Scientist: The target is a putative Se/S carrier protein-like domain-containing protein from Eubacteriales.

Target sequence: MPYQETFDILSFRSRQHALHFAQILQDQGIPTQVMSTPKEVAVGCGLSLRFSPYMTGRILPLCRQYNTPVIGCYHVARMGANTIITRIPL

Starting minibinder: VSAALSPHPSERELRELLRALWRIYRRRLGRPSLSFREFASGEIEVVGYEPPDDPDEVAVRMRVRRPDGREDRLRVTARELDEALRRVRRQ

In silico complex, binder last:
């Protein structure tokens, strides 16, 4: 397909914080997926929550409401063999 | 800042970025005959950030994996990106 696959991620340094926030989002009915943090974002082991870009406007306010420590929020776009990652301001 | 990417960039913006990076890559790696199609069909990972106020600071980091398995890593300043984007948009 010429259209690329796109998704947003919220990246965490702590597994505990990632899983806790994932539960908060699940309780709110917001679909997310746990994944390893991309190397381009942070070196070493870490967890991220992947979600639809349409949900980012709901997710970031919740992250602020619960004071969850995060590395950052990123948009990931894949165009054929290409991956482009853009930082989203918190 | 003209080099900044939108938080959720459009397909057009992403293609313009790739064309700008292709121009920079072929010049730096001494590959003037490399076509855009060849470049874009490769495995390219691009980390785009909001460019800093200082045009000489890095705005984009990229990795290009060649078919033979070699990897090229480039750091592109905001100035370099702006110059390349202007050329892409004027063609």
């Amino acid at each position: 397909m010429p259209y690329q696959e796109t998704f947003d991620i919220l990246s965490f340094r702590s597994r505990q914080h990632a899983l806790h926030f994932a539960q908060i989002l699940q309780d709110q009915g917001i679909p997310t997926q746990v994944m390893s943090t991309p190397k381009e974002v942070a070196v070493g082991c870490g967890l991220s929550l992947r979600f639809s870009p349409y949900m980012t406007g709901r997710i970031l306010p919740l992250c602020r409401q619960y004071n969850t420590p995060v590395i950052g929020c990123y948009h990931v776009a894949r165009m054929g063999a290409n991956t482009i990652i853009t930082r989203i301001p918190l | 800042v003209s080099a900044a990417l939108s938080p959720h960039p459009s397909e057009r913006e992403l293609r313009e970025l790739l064309r700008a990076l292709w121009r920079i890559y072929r010049r730096r790696l001494g590959r003037p005959s490399l076509s855009f199609r060849e470049f874009a069909s490769g495995e390219i990972e691009v980390v785009g950030y909001e460019p800093p106020d200082d045009p000489d600071e890095v705005a984009v980091r990229m990795r290009v994996r060649r078919p033979d398995g070699r990897e090229d890593r480039l750091r592109v300043t905001a100035r370099e990106l702006d110059e390349a984007l202007r050329r892409v948009r004027r063609q």

Colleague: All structures and binding changes here are computed, not measured.

Scientist: What does changing the binder's leucine 14 to asparagine do?

Colleague: Computed binding goes up, making this mutant the incumbent. Like leucine, Asn14 in the first helix rests against target Met79 and Ile84, but it adds a hydrogen bond to target Tyr3. That may outweigh a hydrogen bond lost between binder Ile44 and target Asn82.

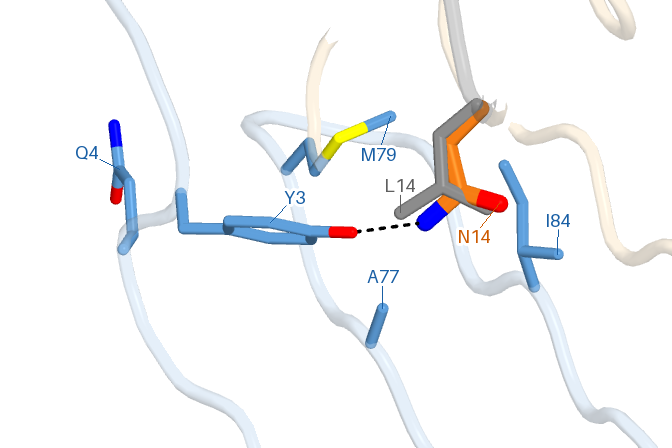
Leucine 14 to asparagine, old side chain gray and new orange, with target Tyr3, Gln4, Met79 and Ile84 in blue. Each close-up shows one of several predicted models, with close polar atoms joined by dashes; some don't hold up in repeat predictions, and the text doesn't count them.

Scientist: And leucine 17 to isoleucine, isoleucine 44 to valine and arginine 61 to proline together?

Colleague: That mutant is predicted to bind far more weakly, with no reliable placement. In the incumbent, Leu17 grazes target Ile84, Ile44 pairs with the target's backbone, and Arg61 hydrogen-bonds to target Glu40's backbone. Proline could disrupt the binder's second strand, but the effects aren't separated.

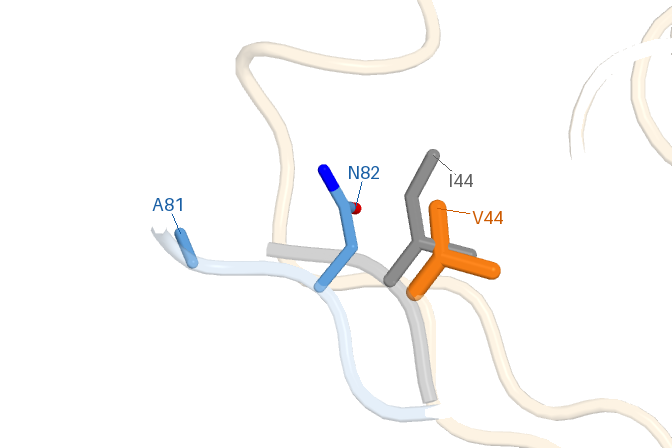
Isoleucine 44 to valine, beside target Ala81 and Asn82.

Scientist: What about serine 10 to glutamine?

Colleague: Computed binding falls sharply. This loop serine has no lasting target contact and the mutant's placement is uncertain, so contacts don't explain it.

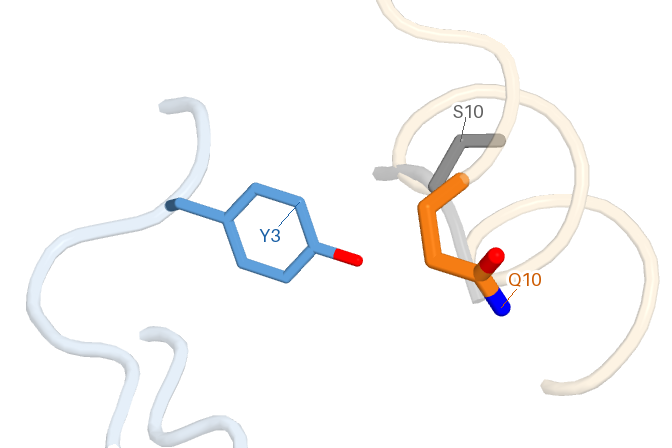
Serine 10 to glutamine, overlaid on the earlier pose near target Tyr3.

Scientist: Isoleucine 44 to glutamate?

Colleague: Predicted binding is much weaker, and no dependable complex emerges. Ile44, in the first strand, lies against target Asn82 and pairs with the backbone of target Ala81 and Thr83. A charge may be costly where pairing excludes water.

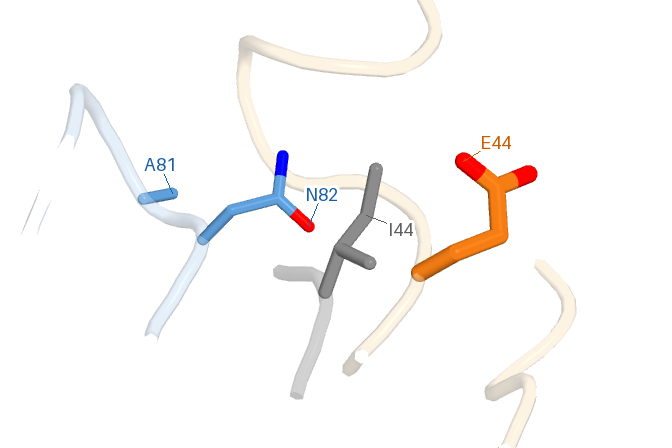
Isoleucine 44 to glutamate, with target Ala81 and Asn82.

Scientist: How does arginine 15 to glutamate fare?

Colleague: Computed binding drops steeply, leaving the pose unresolved. Arg15, in the first helix, hydrogen-bonds to target Met1's backbone. Glutamate cannot donate that bond and reverses the charge; either could matter.

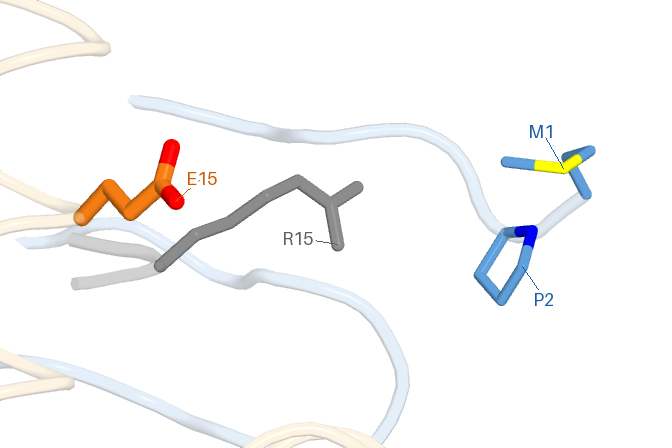
Arginine 15 to glutamate, near target Met1 and Pro2.

Scientist: Glutamate 11 to arginine with glutamate 50 to tyrosine?

Colleague: This mutant is predicted to bind much more weakly. The binder's helical Glu11 sits against target Tyr3, and its loop Glu50 brushes target Pro89. Without a trustworthy new pose, the cause is unclear.

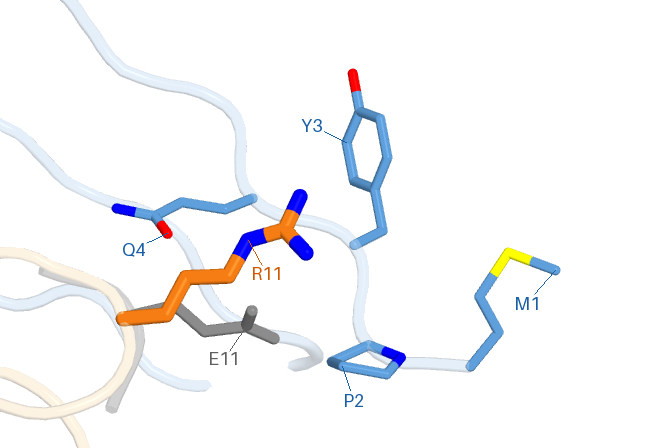
Glutamate 11 to arginine, beside target Met1 through Gln4.

Scientist: And glutamate 11 to aspartate with glutamate 43 to tyrosine?

Colleague: Computed binding goes down. Asp11 keeps target Tyr3 and adds a hydrogen bond to target Gln4, while Tyr43, like the glutamate before it, only skims the target. Neighboring Ile44 loses its backbone bond to target Ala81, so disturbed pairing may be the cost.

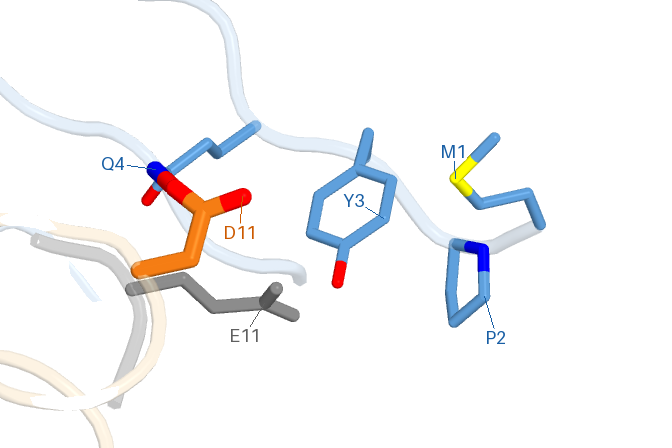
Glutamate 11 to aspartate, near target Tyr3 and Gln4.

Scientist: What about glycine 48 to tyrosine with glutamate 50 to proline?

Colleague: Computed binding rises, and both edits join the incumbent. Tyr48 keeps glycine's backbone bonds to target Ile85 and Arg87 and adds contact with target Thr86. Pro50 settles against target Thr86 and Arg87, where glutamate merely brushed Pro89. Binder Tyr49 also meets Arg87, and Ile44 regains its bond to target Asn82. The pair plausibly fills out and stiffens the strand's end.

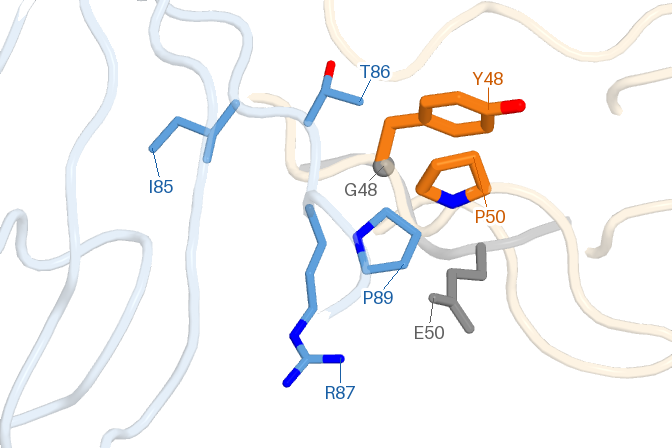
Glycine 48 to tyrosine and glutamate 50 to proline, along target Ile85, Thr86, Arg87 and Pro89.

Scientist: Then tyrosine 48 to glutamine?

Colleague: Predicted binding is about level, so Tyr48 stays. Glutamine preserves the backbone pairing and adds a hydrogen bond to target Thr86, while binder Pro7 and Pro50 lose some packing. The aromatic ring seems dispensable.

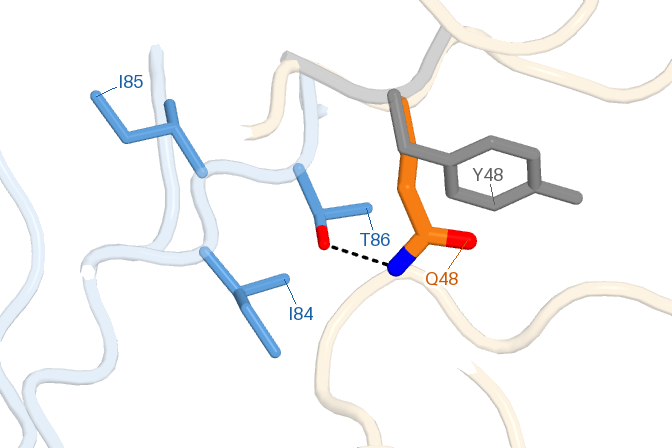
Tyrosine 48 to glutamine, with target Ile84, Ile85 and Thr86.

Scientist: Alanine 40 to methionine plus glutamate 43 to leucine?

Colleague: Computed binding goes far down. Met40, in the second helix, keeps alanine's backbone bond to target Asn82 and presses against that residue, and Leu43's backbone gains a bond to it. But binder Ile44 loses its hold on target Ala81 and Asn82, suggesting the pair displaces a more useful arrangement.

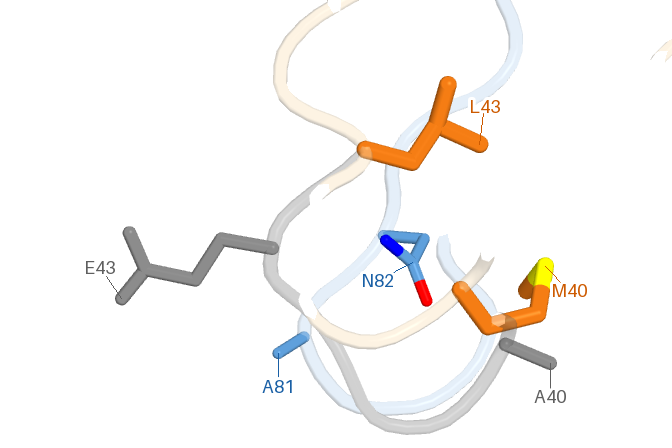
Alanine 40 to methionine and glutamate 43 to leucine, around target Ala81 and Asn82.

Scientist: What happens with arginine 15 to lysine?

Colleague: Computed binding hardly moves, and arginine remains. In this incumbent, either residue only grazes target Met1. Given the glutamate result, charge may matter more than a particular hydrogen bond.

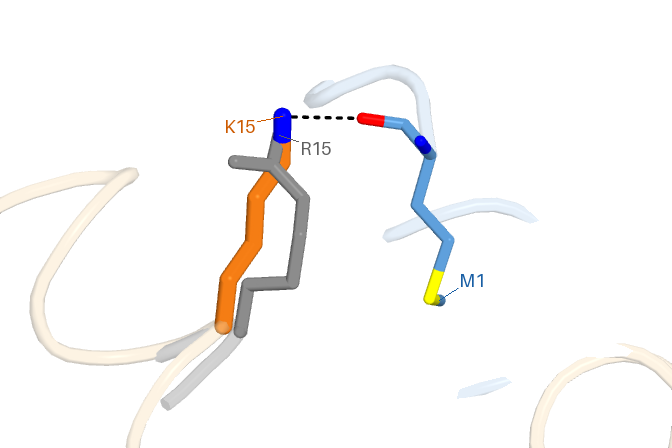
Arginine 15 to lysine, near target Met1.

Scientist: Histidine 8 to phenylalanine with valine 47 to alanine?

Colleague: Predicted binding weakens greatly, with no convincing pose. The binder's loop His8 hydrogen-bonds to target Asp8 and nestles against target His75 and Ile88, while its Val47 contacts target Glu40. Phenylalanine cannot make that bond and alanine offers less surface, so either could be responsible.

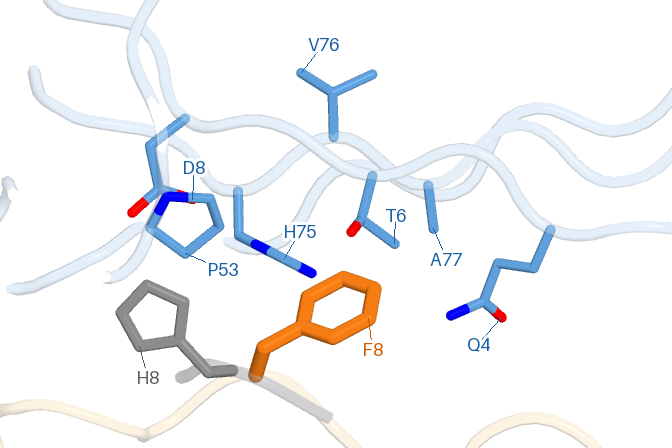
Histidine 8 to phenylalanine, overlaid on the earlier pose near target Asp8 and His75.

Scientist: Leucine 17 to methionine?

Colleague: Computed binding is essentially unchanged, so leucine stays. Both hydrophobic side chains scarcely reach target Ile84 from the first helix, which suggests a peripheral position.

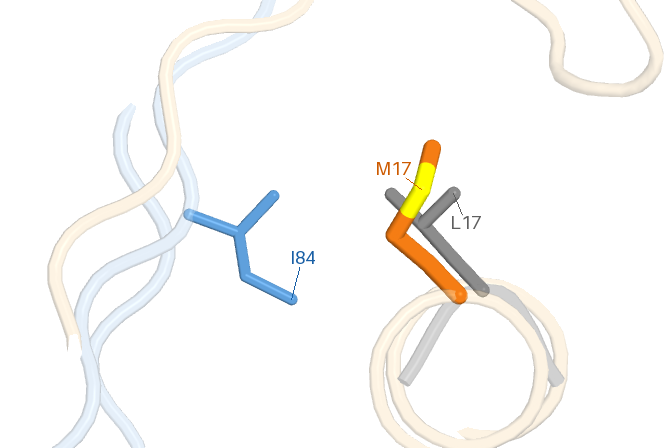
Leucine 17 to methionine, beside target Ile84.

Scientist: How about serine 6 to proline, glutamate 11 to arginine and alanine 40 to valine?

Colleague: This mutant is predicted to bind more tightly and becomes the incumbent. Arg11 retains contact with target Gln4 and adds a hydrogen bond to target Pro2's backbone. Like their predecessors, Pro6 brushes target Thr86 and Val40's backbone bonds to target Asn82. Binder Glu45 gains a salt bridge to target Lys39, and binder Val47 reaches target Val41. Arginine's reach may help, but it also appears in a much weaker predicted mutant, and no edit is isolated.

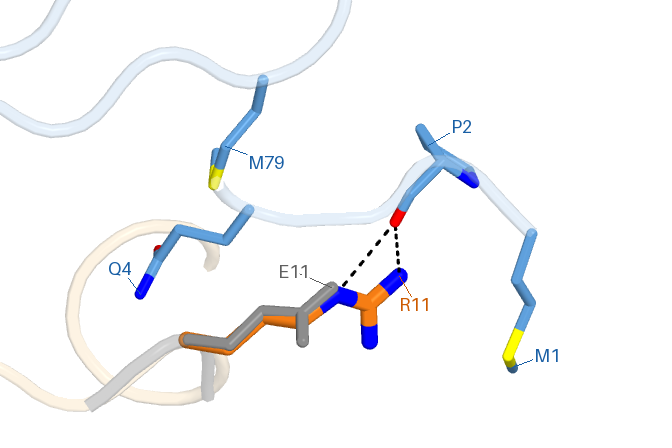
Glutamate 11 to arginine, with target Met1, Pro2, Gln4 and Met79.

Scientist: Valine 46 to histidine?

Colleague: Computed binding plunges. His46 still pairs with the backbone of target Thr83 and Ile85 and touches Ile84, but binder Pro7 and His8 lose target Ile88, and Pro7 also loses target Pro89. A larger, more polar residue mid-strand may shift the binder enough to loosen that loop.

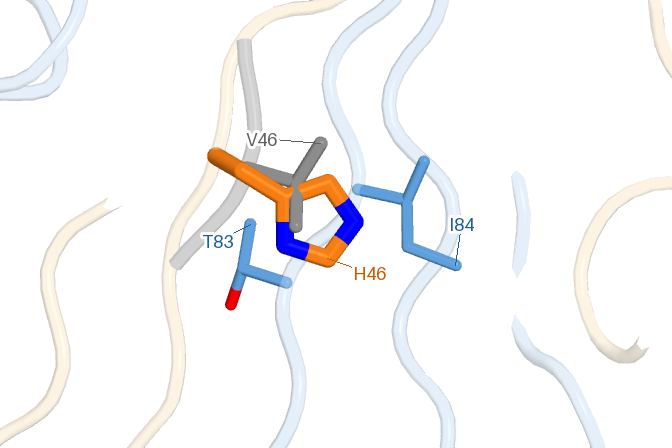
Valine 46 to histidine, against target Thr83 and Ile84.

Scientist: And glutamate 45 to threonine?

Colleague: Computed binding goes up, and the edit is kept. Glu45 bridges to target Lys39 but also sits near negatively charged target Glu40. Thr45 keeps the Glu40 contact, and binder Val47 gains target Ile85. Relieving repulsion with a neutral, strand-favoring residue probably outweighs losing both the salt bridge and Ile44's hydrogen bond to target Asn82.

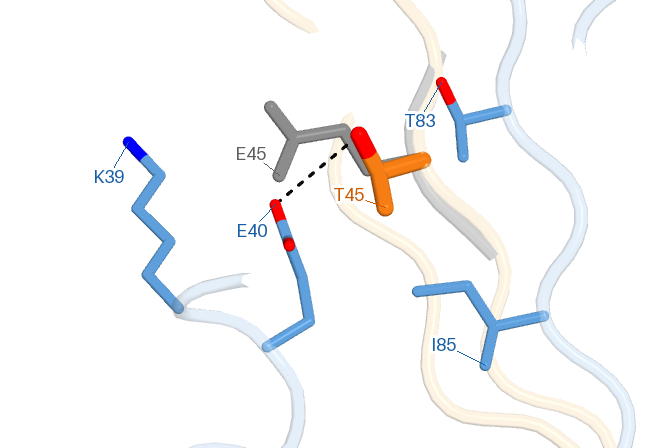
Glutamate 45 to threonine, among target Lys39, Glu40, Thr83 and Ile85.

Scientist: Arginine 61 to lysine?

Colleague: Predicted binding holds steady, and the incumbent stands. Lysine loses arginine's hydrogen bond to target Glu40's backbone and finds no stable replacement, so that bond apparently contributes little.

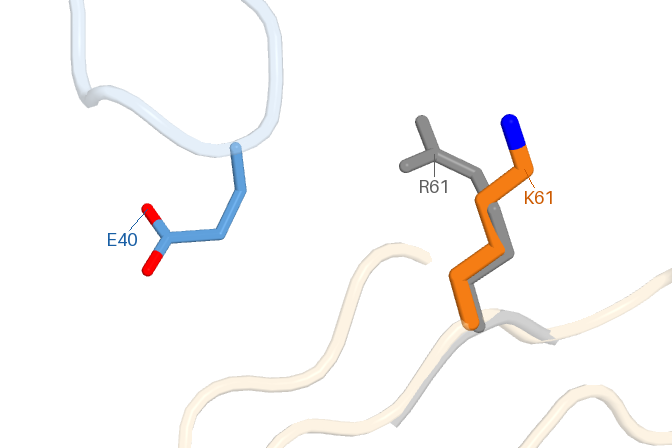
Arginine 61 to lysine, near target Glu40.

Scientist: Which design comes out best?

Colleague: The one carrying Pro6, Arg11, Asn14, Val40, Thr45, Tyr48 and Pro50. It is predicted to bind far more tightly than the start, with a confidently modelled interface.

Its sequence: VSAALPPHPSRRENRELLRALWRIYRRRLGRPSLSFREFVSGEITVVYYPPPDDPDEVAVRMRVRRPDGREDRLRVTARELDEALRRVRRQ

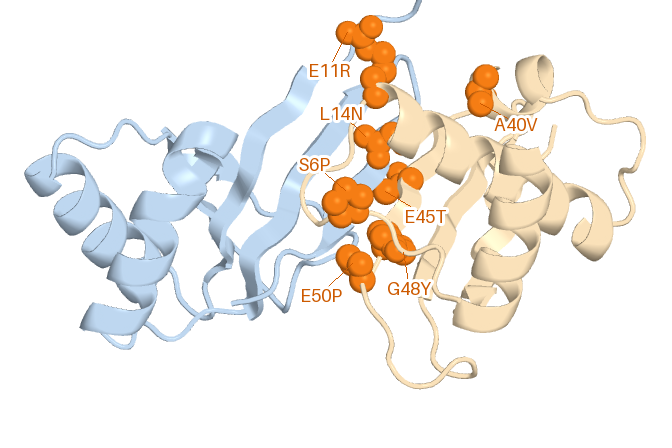
The final complex, target pale blue and binder pale orange, with changed side chains as orange spheres.

Scientist: So what does this target want from a binder?

Colleague: The predictions favor a strand whose positions 44, 46 and 48 pair with the target's backbone from Ala81 to Arg87. They prefer branched hydrophobic residues at 44 and 46, neutral threonine at 45 beside target Glu40, and tyrosine or glutamine at 48 together with Pro50. Alongside, binder Asn14 offers a polar group to the target's N-terminal segment while touching target Met79 and Ile84. Binder His8, bonding to target Asp8, and Val47 look worth keeping, though they only change together.

The predictions disfavor glutamate at binder positions 15, 44 and 45, histidine at 46, Met40 combined with Leu43 and, for reasons the contacts don't reveal, glutamine at 10.